Engineer: The target is a BrnT family toxin from Actinomycetes, possibly just one domain of it, and the binder is an 81-residue minibinder.

Target sequence: MYYDEGVGYRPIQWTERSEEHIARHGVTPEEVEEVVFSRPQWEALGRDDSTLVYGTTDAGRYLLVVLADSVAESEAWYVATARDMTQRERKLFVQKAR

Starting binder: MSKREVYRRLRELEREYGVEGFDDFFEVDSENPIPIDREQMAELYLILRYVERNRASKEEFIRLRRSFREYVLERWYEAEQ

The predicted pose of the binder on its target:
Amino acid sequence: MYYDEGVGYRPIQWTERSEEHIARHGVTPEEVEEVVFSRPQWEALGRDDSTLVYGTTDAGRYLLVVLADSVAESEAWYVATARDMTQRERKLFVQKAR
Amino acid sequence: MSKREVYRRLRELEREYGVEGFDDFFEVDSENPIPIDREQMAELYLILRYVERNRASKEEFIRLRRSFREYVLERWYEAEQ
């Protein structure tokens, strides 16, 4: 019997725009992928059905990644933004992450 | 039940009652979202189910939606402490 845990694997559809946007926060595509595809993480709902992924990079950096469904590619994520967590977000992340 | 399904049902009820704009209650700006976690989504689902099953008035729907928003915000601001 086939069984698909969580949201399953969805590739991230990177664009020049999304890479440039996260670079303003000093975040690389590699760091985003580390957060999105690794555990522990805390997933929540945001505005307009956005998916919020709170997690840590391999280097231990605490990030929020905001995802939307890609318009260009079926079954892919588009990164709306990614940045360091605030203090409030980090406190909740520690309590909620799995 | 998915977070998308819960939000879709909320949007449908808002249209039926003629009250849209629920999102304005949850976010300060697009860079600083206020998250709704799985437990809170389950509570929202129960509220929506109650509204549908009991054919709640427009005023009751608005009050329940506001109470839910206050619940989410209270938890969020407590985390700052």

What is the site like?

Analyst: It includes target strands carrying Trp42 through Arg47, Leu52, Tyr54, Leu64 and Val66, and a helical stretch with Arg88, Leu92 and Lys96. Every structure and binding effect described here is computed, not measured. The starting binder has no reliable placement on the target.

Engineer: What do the binder loop mutations Asn32Trp and Glu80Asp do?

Analyst: They are predicted to diminish binding. One adds a bulky ring and the other shortens an acidic side chain, but the binder is still not placed reliably, so no contact explains it.

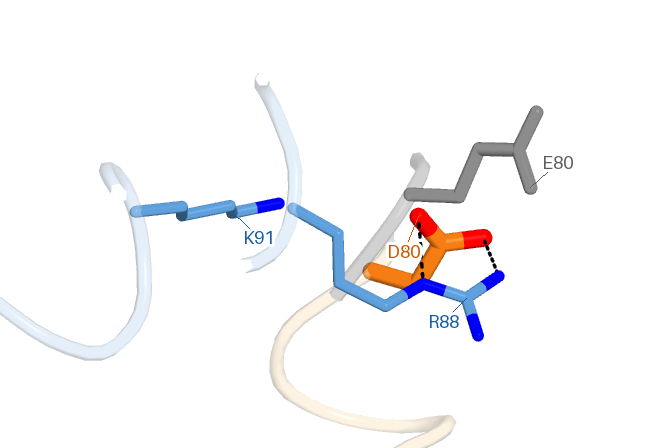
Glu80Asp beside target Arg88 and Lys91, with the old side chain gray, the new one orange and target residues blue. Each close-up shows one of several predicted models, with close polar atoms joined by dashes; the description keeps to bonds found in a majority of the models.

Engineer: How about Glu27Ala and Asn32Met, both in a loop?

Analyst: Predicted affinity falls. Trading these polar side chains for nonpolar ones leaves the pose uncertain and the cause unclear.

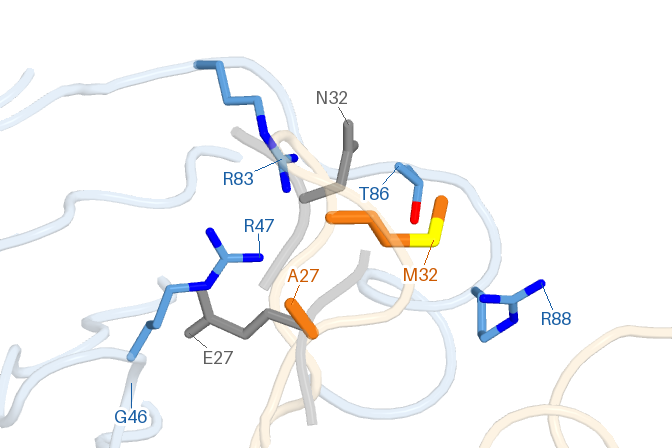
Asn32Met and Glu27Ala with target Gly46, Arg47 and Arg83.

Engineer: And Arg11Met in the first helix, with Ile34Ser and Ile36Leu in the loop?

Analyst: This mutant is predicted to bind worse. It gives up a positive charge and a hydrophobic side chain, but without a dependable pose I cannot connect either to the target.

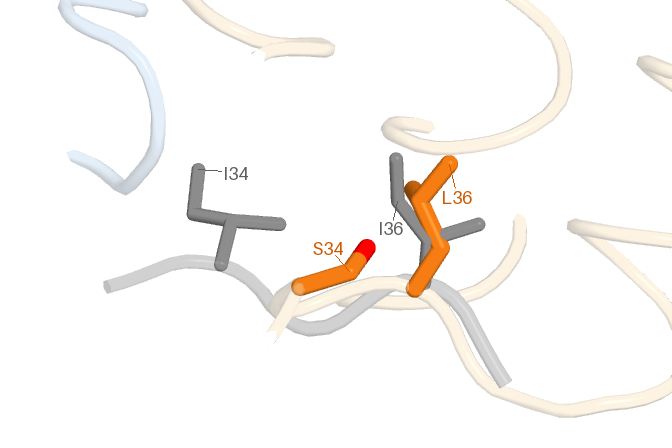
Ile36Leu and Ile34Ser, with the old binder laid onto the new pose and no target residue close enough to draw.

Engineer: What about Pro35Leu in the loop, Met41Leu in the second helix and Ala79Trp in the third?

Analyst: They are expected to hurt. Replacing proline can loosen a loop, and tryptophan needs far more room than alanine, but the placement stays too doubtful to check either idea.

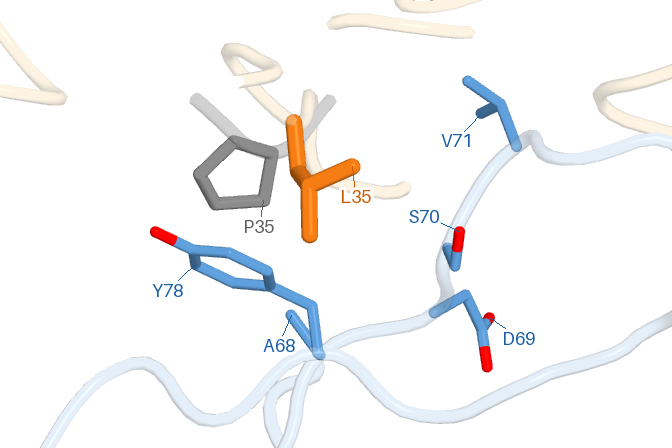
Pro35Leu near target Asp69, Val71 and Tyr78, with the old binder laid onto the new pose.

Engineer: What does Tyr77Arg do alone, in the third helix?

Analyst: It is predicted to boost binding, and the binder now takes a defined pose. Arg77 only grazes target Arg88, hardly an attractive partner, so the benefit is probably indirect. This becomes the working design.

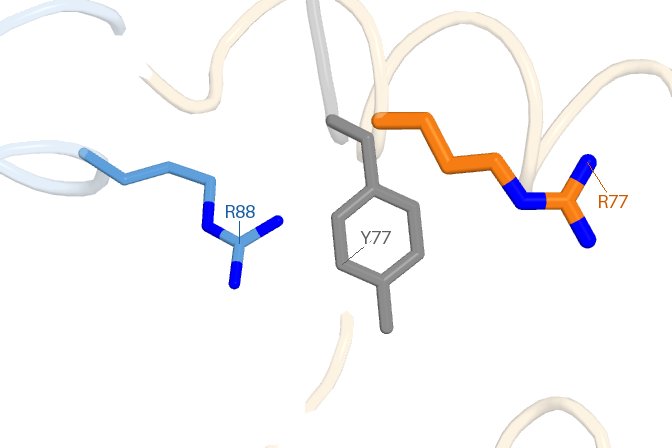
Tyr77Arg beside target Arg88.

Engineer: From there, what about Arg77Glu with Glu80Ile?

Analyst: Predicted affinity falls sharply, and the pose becomes uncertain again. Besides the light contact from Arg77, the binder had Glu80 resting against target Arg88 in a salt bridge. Isoleucine cannot pair with that charge, a plausible cause, although both positions change together.

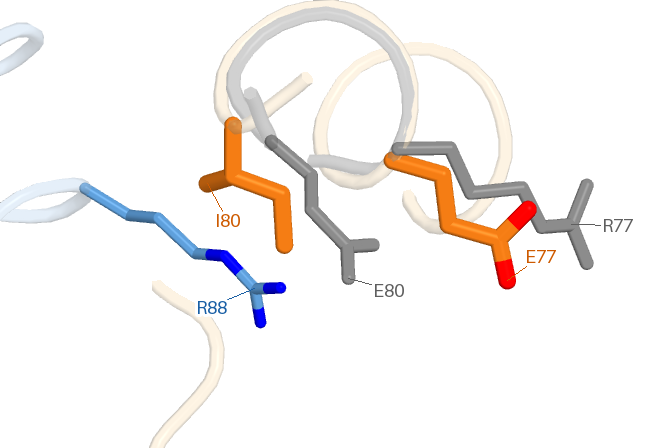
Glu80Ile and Arg77Glu with target Arg88.

Engineer: How do Met1Trp at the binder's tip and Phe22Glu in a loop fare?

Analyst: They are predicted to improve binding, and both enter the working design. Binder Met1 only brushed target Met1 and Tyr2, whereas Trp1 forms backbone hydrogen bonds with target Met1 and Tyr3. Binder Ile36 also gains packing against target Leu45. Position 22 has no lasting target contact either way, and I cannot divide the credit.

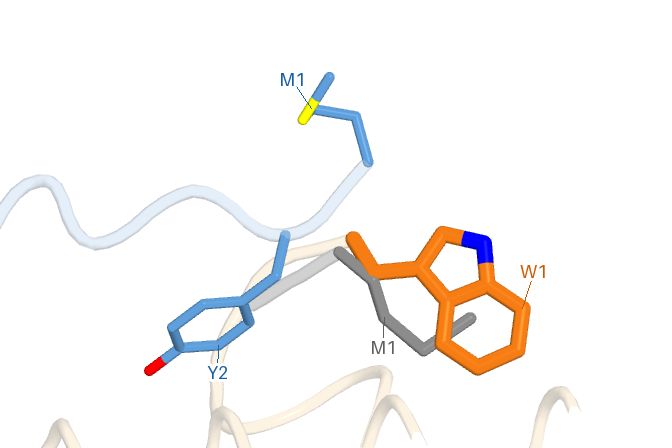
Met1Trp with target Met1 and Tyr2.

Engineer: What about Lys3Tyr in the first helix with Pro33Tyr in the loop?

Analyst: Predicted binding is essentially unchanged, so neither is kept. Lys3 lay against target Tyr2 and formed salt bridges with target Asp4 and Glu43; the uncharged tyrosine rests on target Glu43 and Ala44. Pro33 touched target Leu52 and Leu64, while the larger Tyr33 reaches target Arg47, Leu52 and Val66. Binder Tyr7 loses its hold on target Arg47, so gains and losses may cancel.

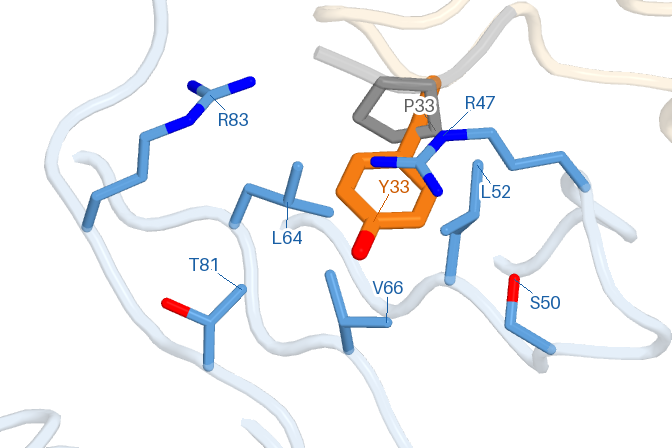
Pro33Tyr among target Arg47, Leu52, Leu64 and Val66.

Engineer: And Lys3Tyr paired with Glu27Tyr?

Analyst: That pair is expected to hurt badly, leaving no trustworthy pose. Lys3 had its salt bridges, and the backbone of Glu27 hydrogen-bonded to target Arg47. The previous mutant tolerated Lys3Tyr, so losing the lysine seems an incomplete explanation.

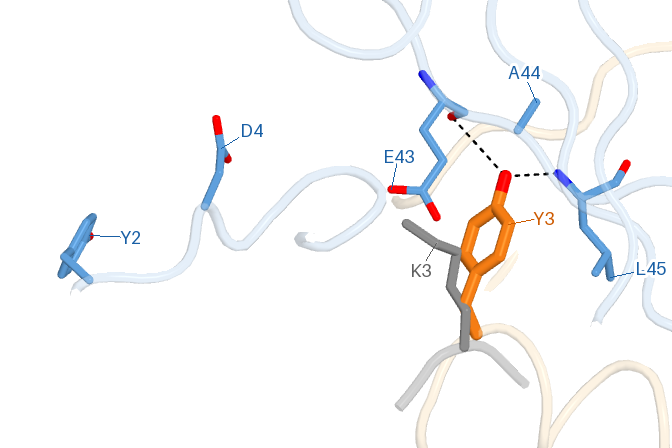
Lys3Tyr with target Tyr2, Asp4 and Glu43.

Engineer: What happens with Ile36Val in the loop and Arg75Glu in the third helix?

Analyst: They are predicted to impair binding. Glu75 replaces a like-charge encounter with target Lys96 by a salt bridge, but binder Glu39 loses its own bridge to that lysine, so the acids may simply compete. The shorter Val36 keeps the backbone hydrogen bond with target Leu45 while giving up packing against Leu45 and Arg47.

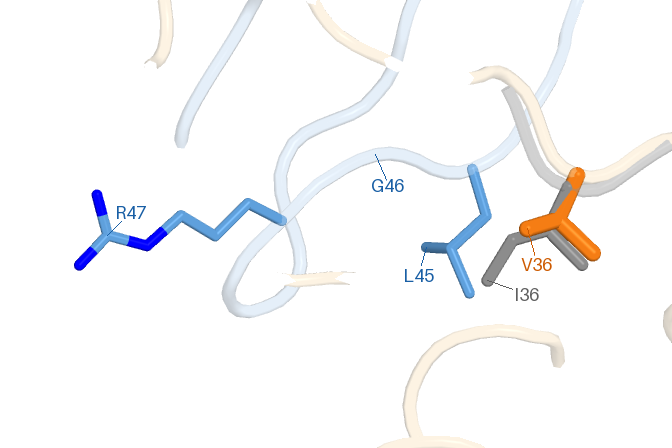
Ile36Val with target Leu45, Gly46 and Arg47.

Engineer: What does Pro33Tyr do by itself?

Analyst: The mutant is predicted to bind much worse. The ring again trades target Leu64 for Arg47 and Val66 while keeping Leu52, but the pose shifts. Binder Tyr7 moves from target Arg47 to Asp48, and binder Glu31 loses a hydrogen bond to target His21. The ring may be hard to accommodate in this background, a cost that Lys3Tyr apparently offset earlier.

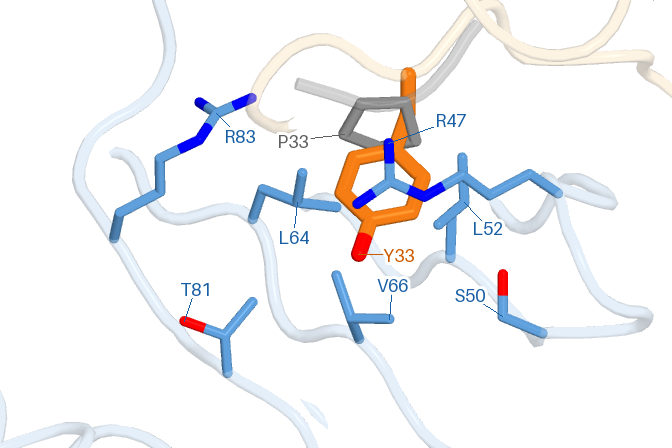
Pro33Tyr with target Arg47, Leu52, Leu64 and Val66.

Engineer: How about Glu27Tyr together with Ile36Val?

Analyst: Predicted affinity drops steeply, and the binder can no longer be placed with confidence. The original residues both made backbone hydrogen bonds, Glu27 to target Arg47 and Ile36 to target Leu45. Changing both side chains may unsettle the loop along that strand.

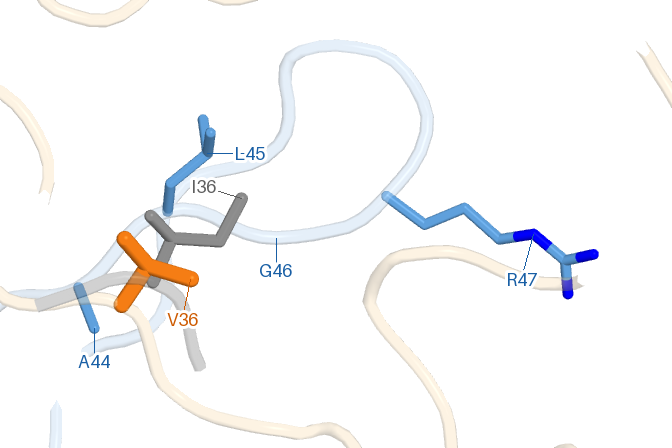
Ile36Val beside target Ala44, Leu45, Gly46 and Arg47.

Engineer: And Asn32Asp, Pro33Tyr and Ile36Val, all in that loop?

Analyst: Together they are predicted to boost binding, and all three join the working design. Asn32 only skimmed target Arg83, whereas Asp32 hydrogen-bonds through its backbone to target Arg47. Tyr33 now hydrogen-bonds to that arginine too, besides lying against it and target Leu52 and Val66. Val36 sheds packing but keeps its backbone bond, and binder Phe26 settles onto target Leu45 and Gly46.

Since Pro33Tyr alone is predicted to hurt badly, its neighbors evidently matter. The smaller valine may make room, or the aspartate may suit the nearby arginine.

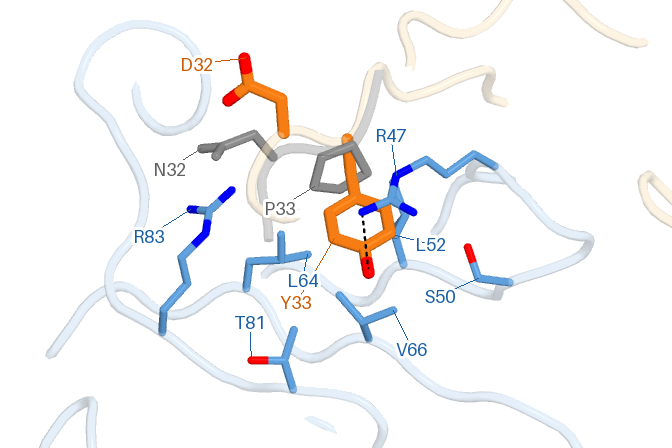
Pro33Tyr and Asn32Asp with target Arg47, Leu52, Val66 and Arg83.

Engineer: In this background, what about Lys3Tyr with the loop mutation Ile34Leu?

Analyst: They are expected to make little difference, and the working design stays. Position 3 exchanges a salt bridge with target Glu43 and contact with Ala44 for packing against target Leu45, which binder Phe26 stops touching. Binder Arg8 gains a salt bridge with target Asp69, perhaps compensating. Either residue at 34 only brushes the target.

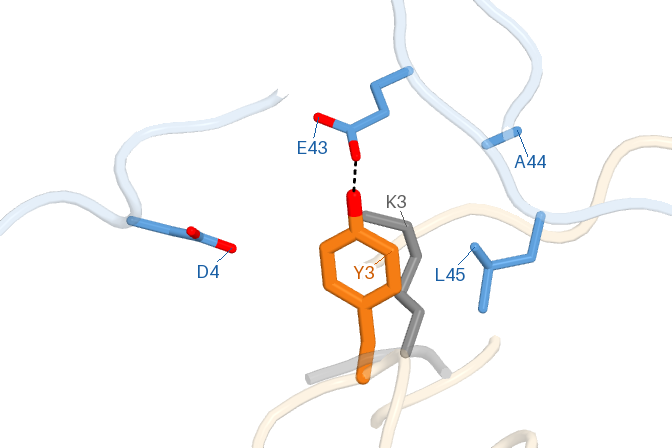
Lys3Tyr with target Glu43, Ala44 and Leu45.

Engineer: What do the loop mutations Asp29Tyr and Asp37Tyr do?

Analyst: They are predicted to diminish binding greatly, with no dependable pose left. Asp29 had no persistent target contact, but Asp37 hydrogen-bonded to target Trp42 and nestled against it and Ala44. A bulky ring may not fit there, though the change at 29 could also contribute.

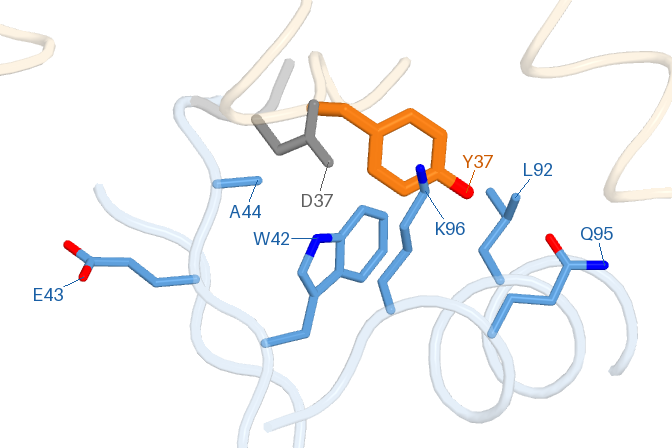
Asp37Tyr near target Trp42, Ala44 and Lys96, with the mutant laid onto the earlier design's pose.

Engineer: How about Glu27Tyr with Arg49Glu in the second helix?

Analyst: This pair is expected to help, and both are carried into the working design. Neither position holds a steady target contact before or after, so contacts do not explain the gain. Glu27Tyr accompanied large predicted losses earlier, when position 27 still bonded to target Arg47, so its effect may depend on the loop's arrangement or on the accompanying mutation.

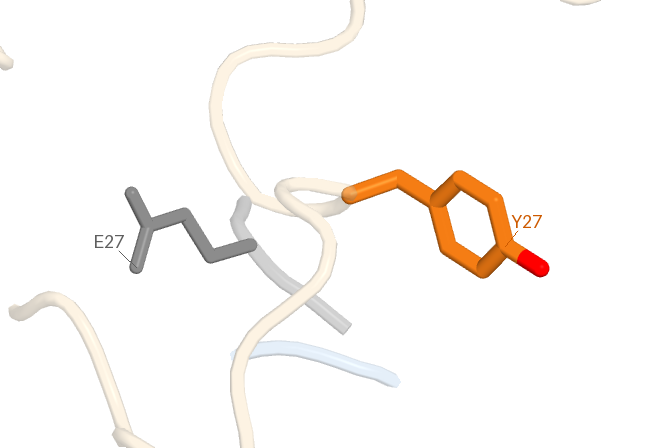
Glu27Tyr, with no target residue close enough to draw.

Engineer: What about Trp1Met, Lys3Leu and, in the second helix, Gln40Asp?

Analyst: The mutant is predicted to bind far worse. Leu3 still touches target Glu43 and Ala44 but loses the salt bridge and the contact with Leu45. Position 1 touches the target only lightly either way, and 40 makes no steady contact. Binder Arg4 loses a hydrogen bond to target Thr51, and binder Phe26 leaves target Gly46 and Arg47. That wider loosening may outweigh a new salt bridge from binder Asp37 to target Lys96.

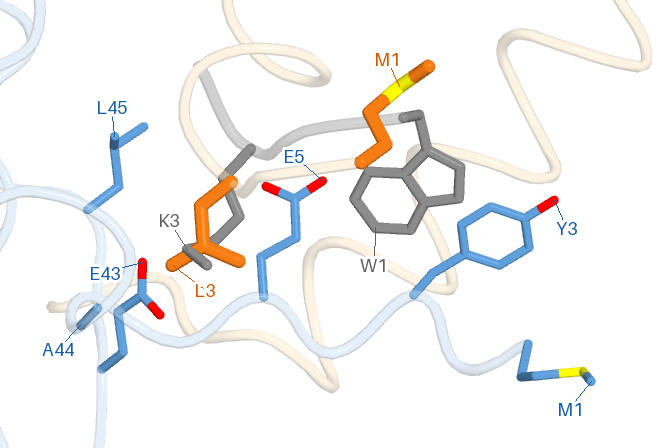
Lys3Leu and Trp1Met with target Met1, Tyr3, Glu43, Ala44 and Leu45.

Engineer: And Tyr45Phe in the second helix with Glu78Gln in the third?

Analyst: They are predicted to impair binding severely, and the placement turns unreliable. Binder Tyr45 had no lasting target contact and Glu78 only grazed target Lys91, so the interface says little about why. The lost hydroxyl or charge might matter within the binder.

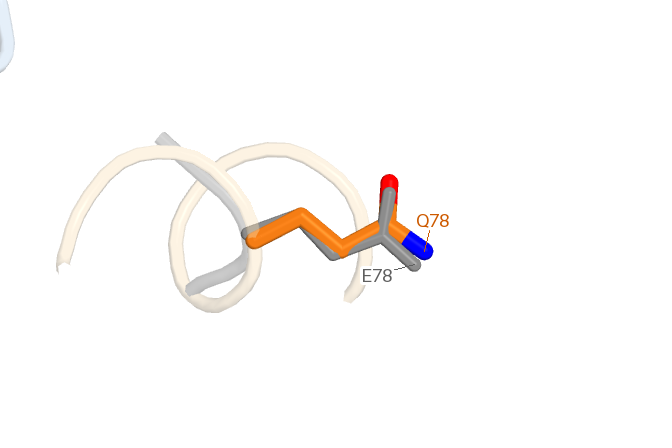
Glu78Gln, with no target residue near enough to show.

Engineer: What comes of Phe26Trp in the loop and Gln81Glu at the binder's end?

Analyst: Predicted affinity falls a long way, and the pose becomes doubtful. Phe26 lay across target Leu45, Gly46 and Arg47, while Gln81 merely brushed target Lys91. Tryptophan may be too large for that patch, though its effect is not isolated.

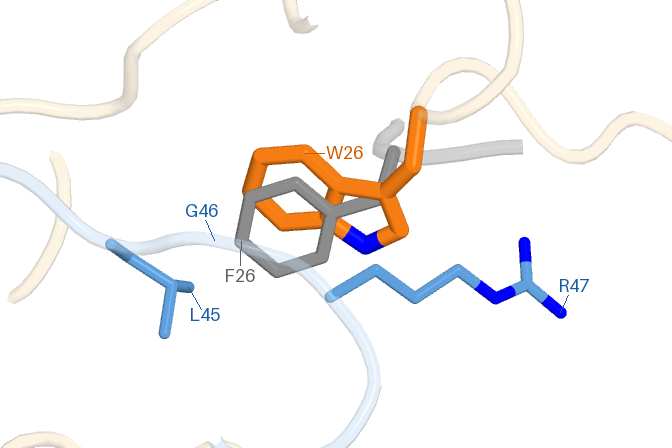
Phe26Trp with target Leu45, Gly46 and Arg47.

Engineer: Which design comes out best overall?

Analyst: The working design carrying Met1Trp, Phe22Glu, Glu27Tyr, Asn32Asp, Pro33Tyr, Ile36Val, Arg49Glu and Tyr77Arg. It is predicted to bind far better than the start, with a confidently modelled interface.

Its sequence is: WSKREVYRRLRELEREYGVEGEDDFFYVDSEDYIPVDREQMAELYLILEYVERNRASKEEFIRLRRSFREYVLERWREAEQ

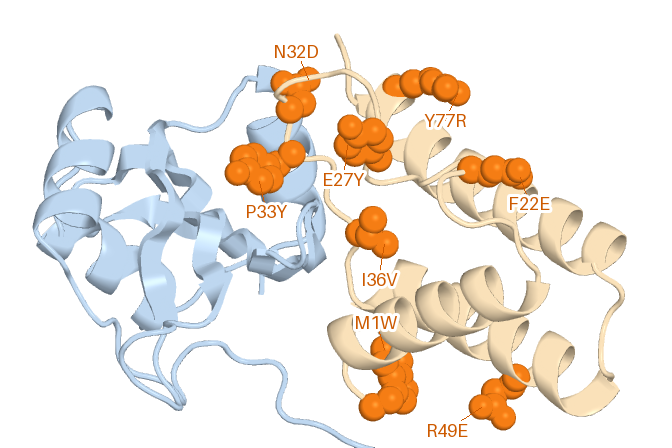
The whole final complex, with the target pale blue, the binder pale orange and side chains that differ from the start as orange spheres.

Engineer: So what does this target want from a binder?

Analyst: The predictions favor a loop fitted along the target strand from Trp42 to Arg47. Binder Phe26 covers target Leu45 through Arg47, the backbone of Val36 pairs with target Leu45, and compact Pro35 and Asp37 meet target Trp42. Tyr33 covers target Arg47, Leu52, Leu64 and Val66, and is favored in company with Asp32 and Val36.

On one side, basic residues suit the target's acids: binder Lys3 pairs with Glu43, though tyrosine is sometimes tolerated there, and binder Arg4 with Asp49 and Asp69. On the other, binder Glu39 and Glu80 pair with target Lys96 and Arg88, while binder Arg75, Trp76 and Ala79 supply nonpolar surface against target Leu92. Arg77 is favored over tyrosine despite little direct contact.

The predictions argue against Tyr33 without supporting changes. More tentatively, since these came in combinations, they disfavor bulkier residues at binder positions 26 and 37, hydrophobic replacements for Glu80, leucine at 3, and an acid at 75 competing for target Lys96.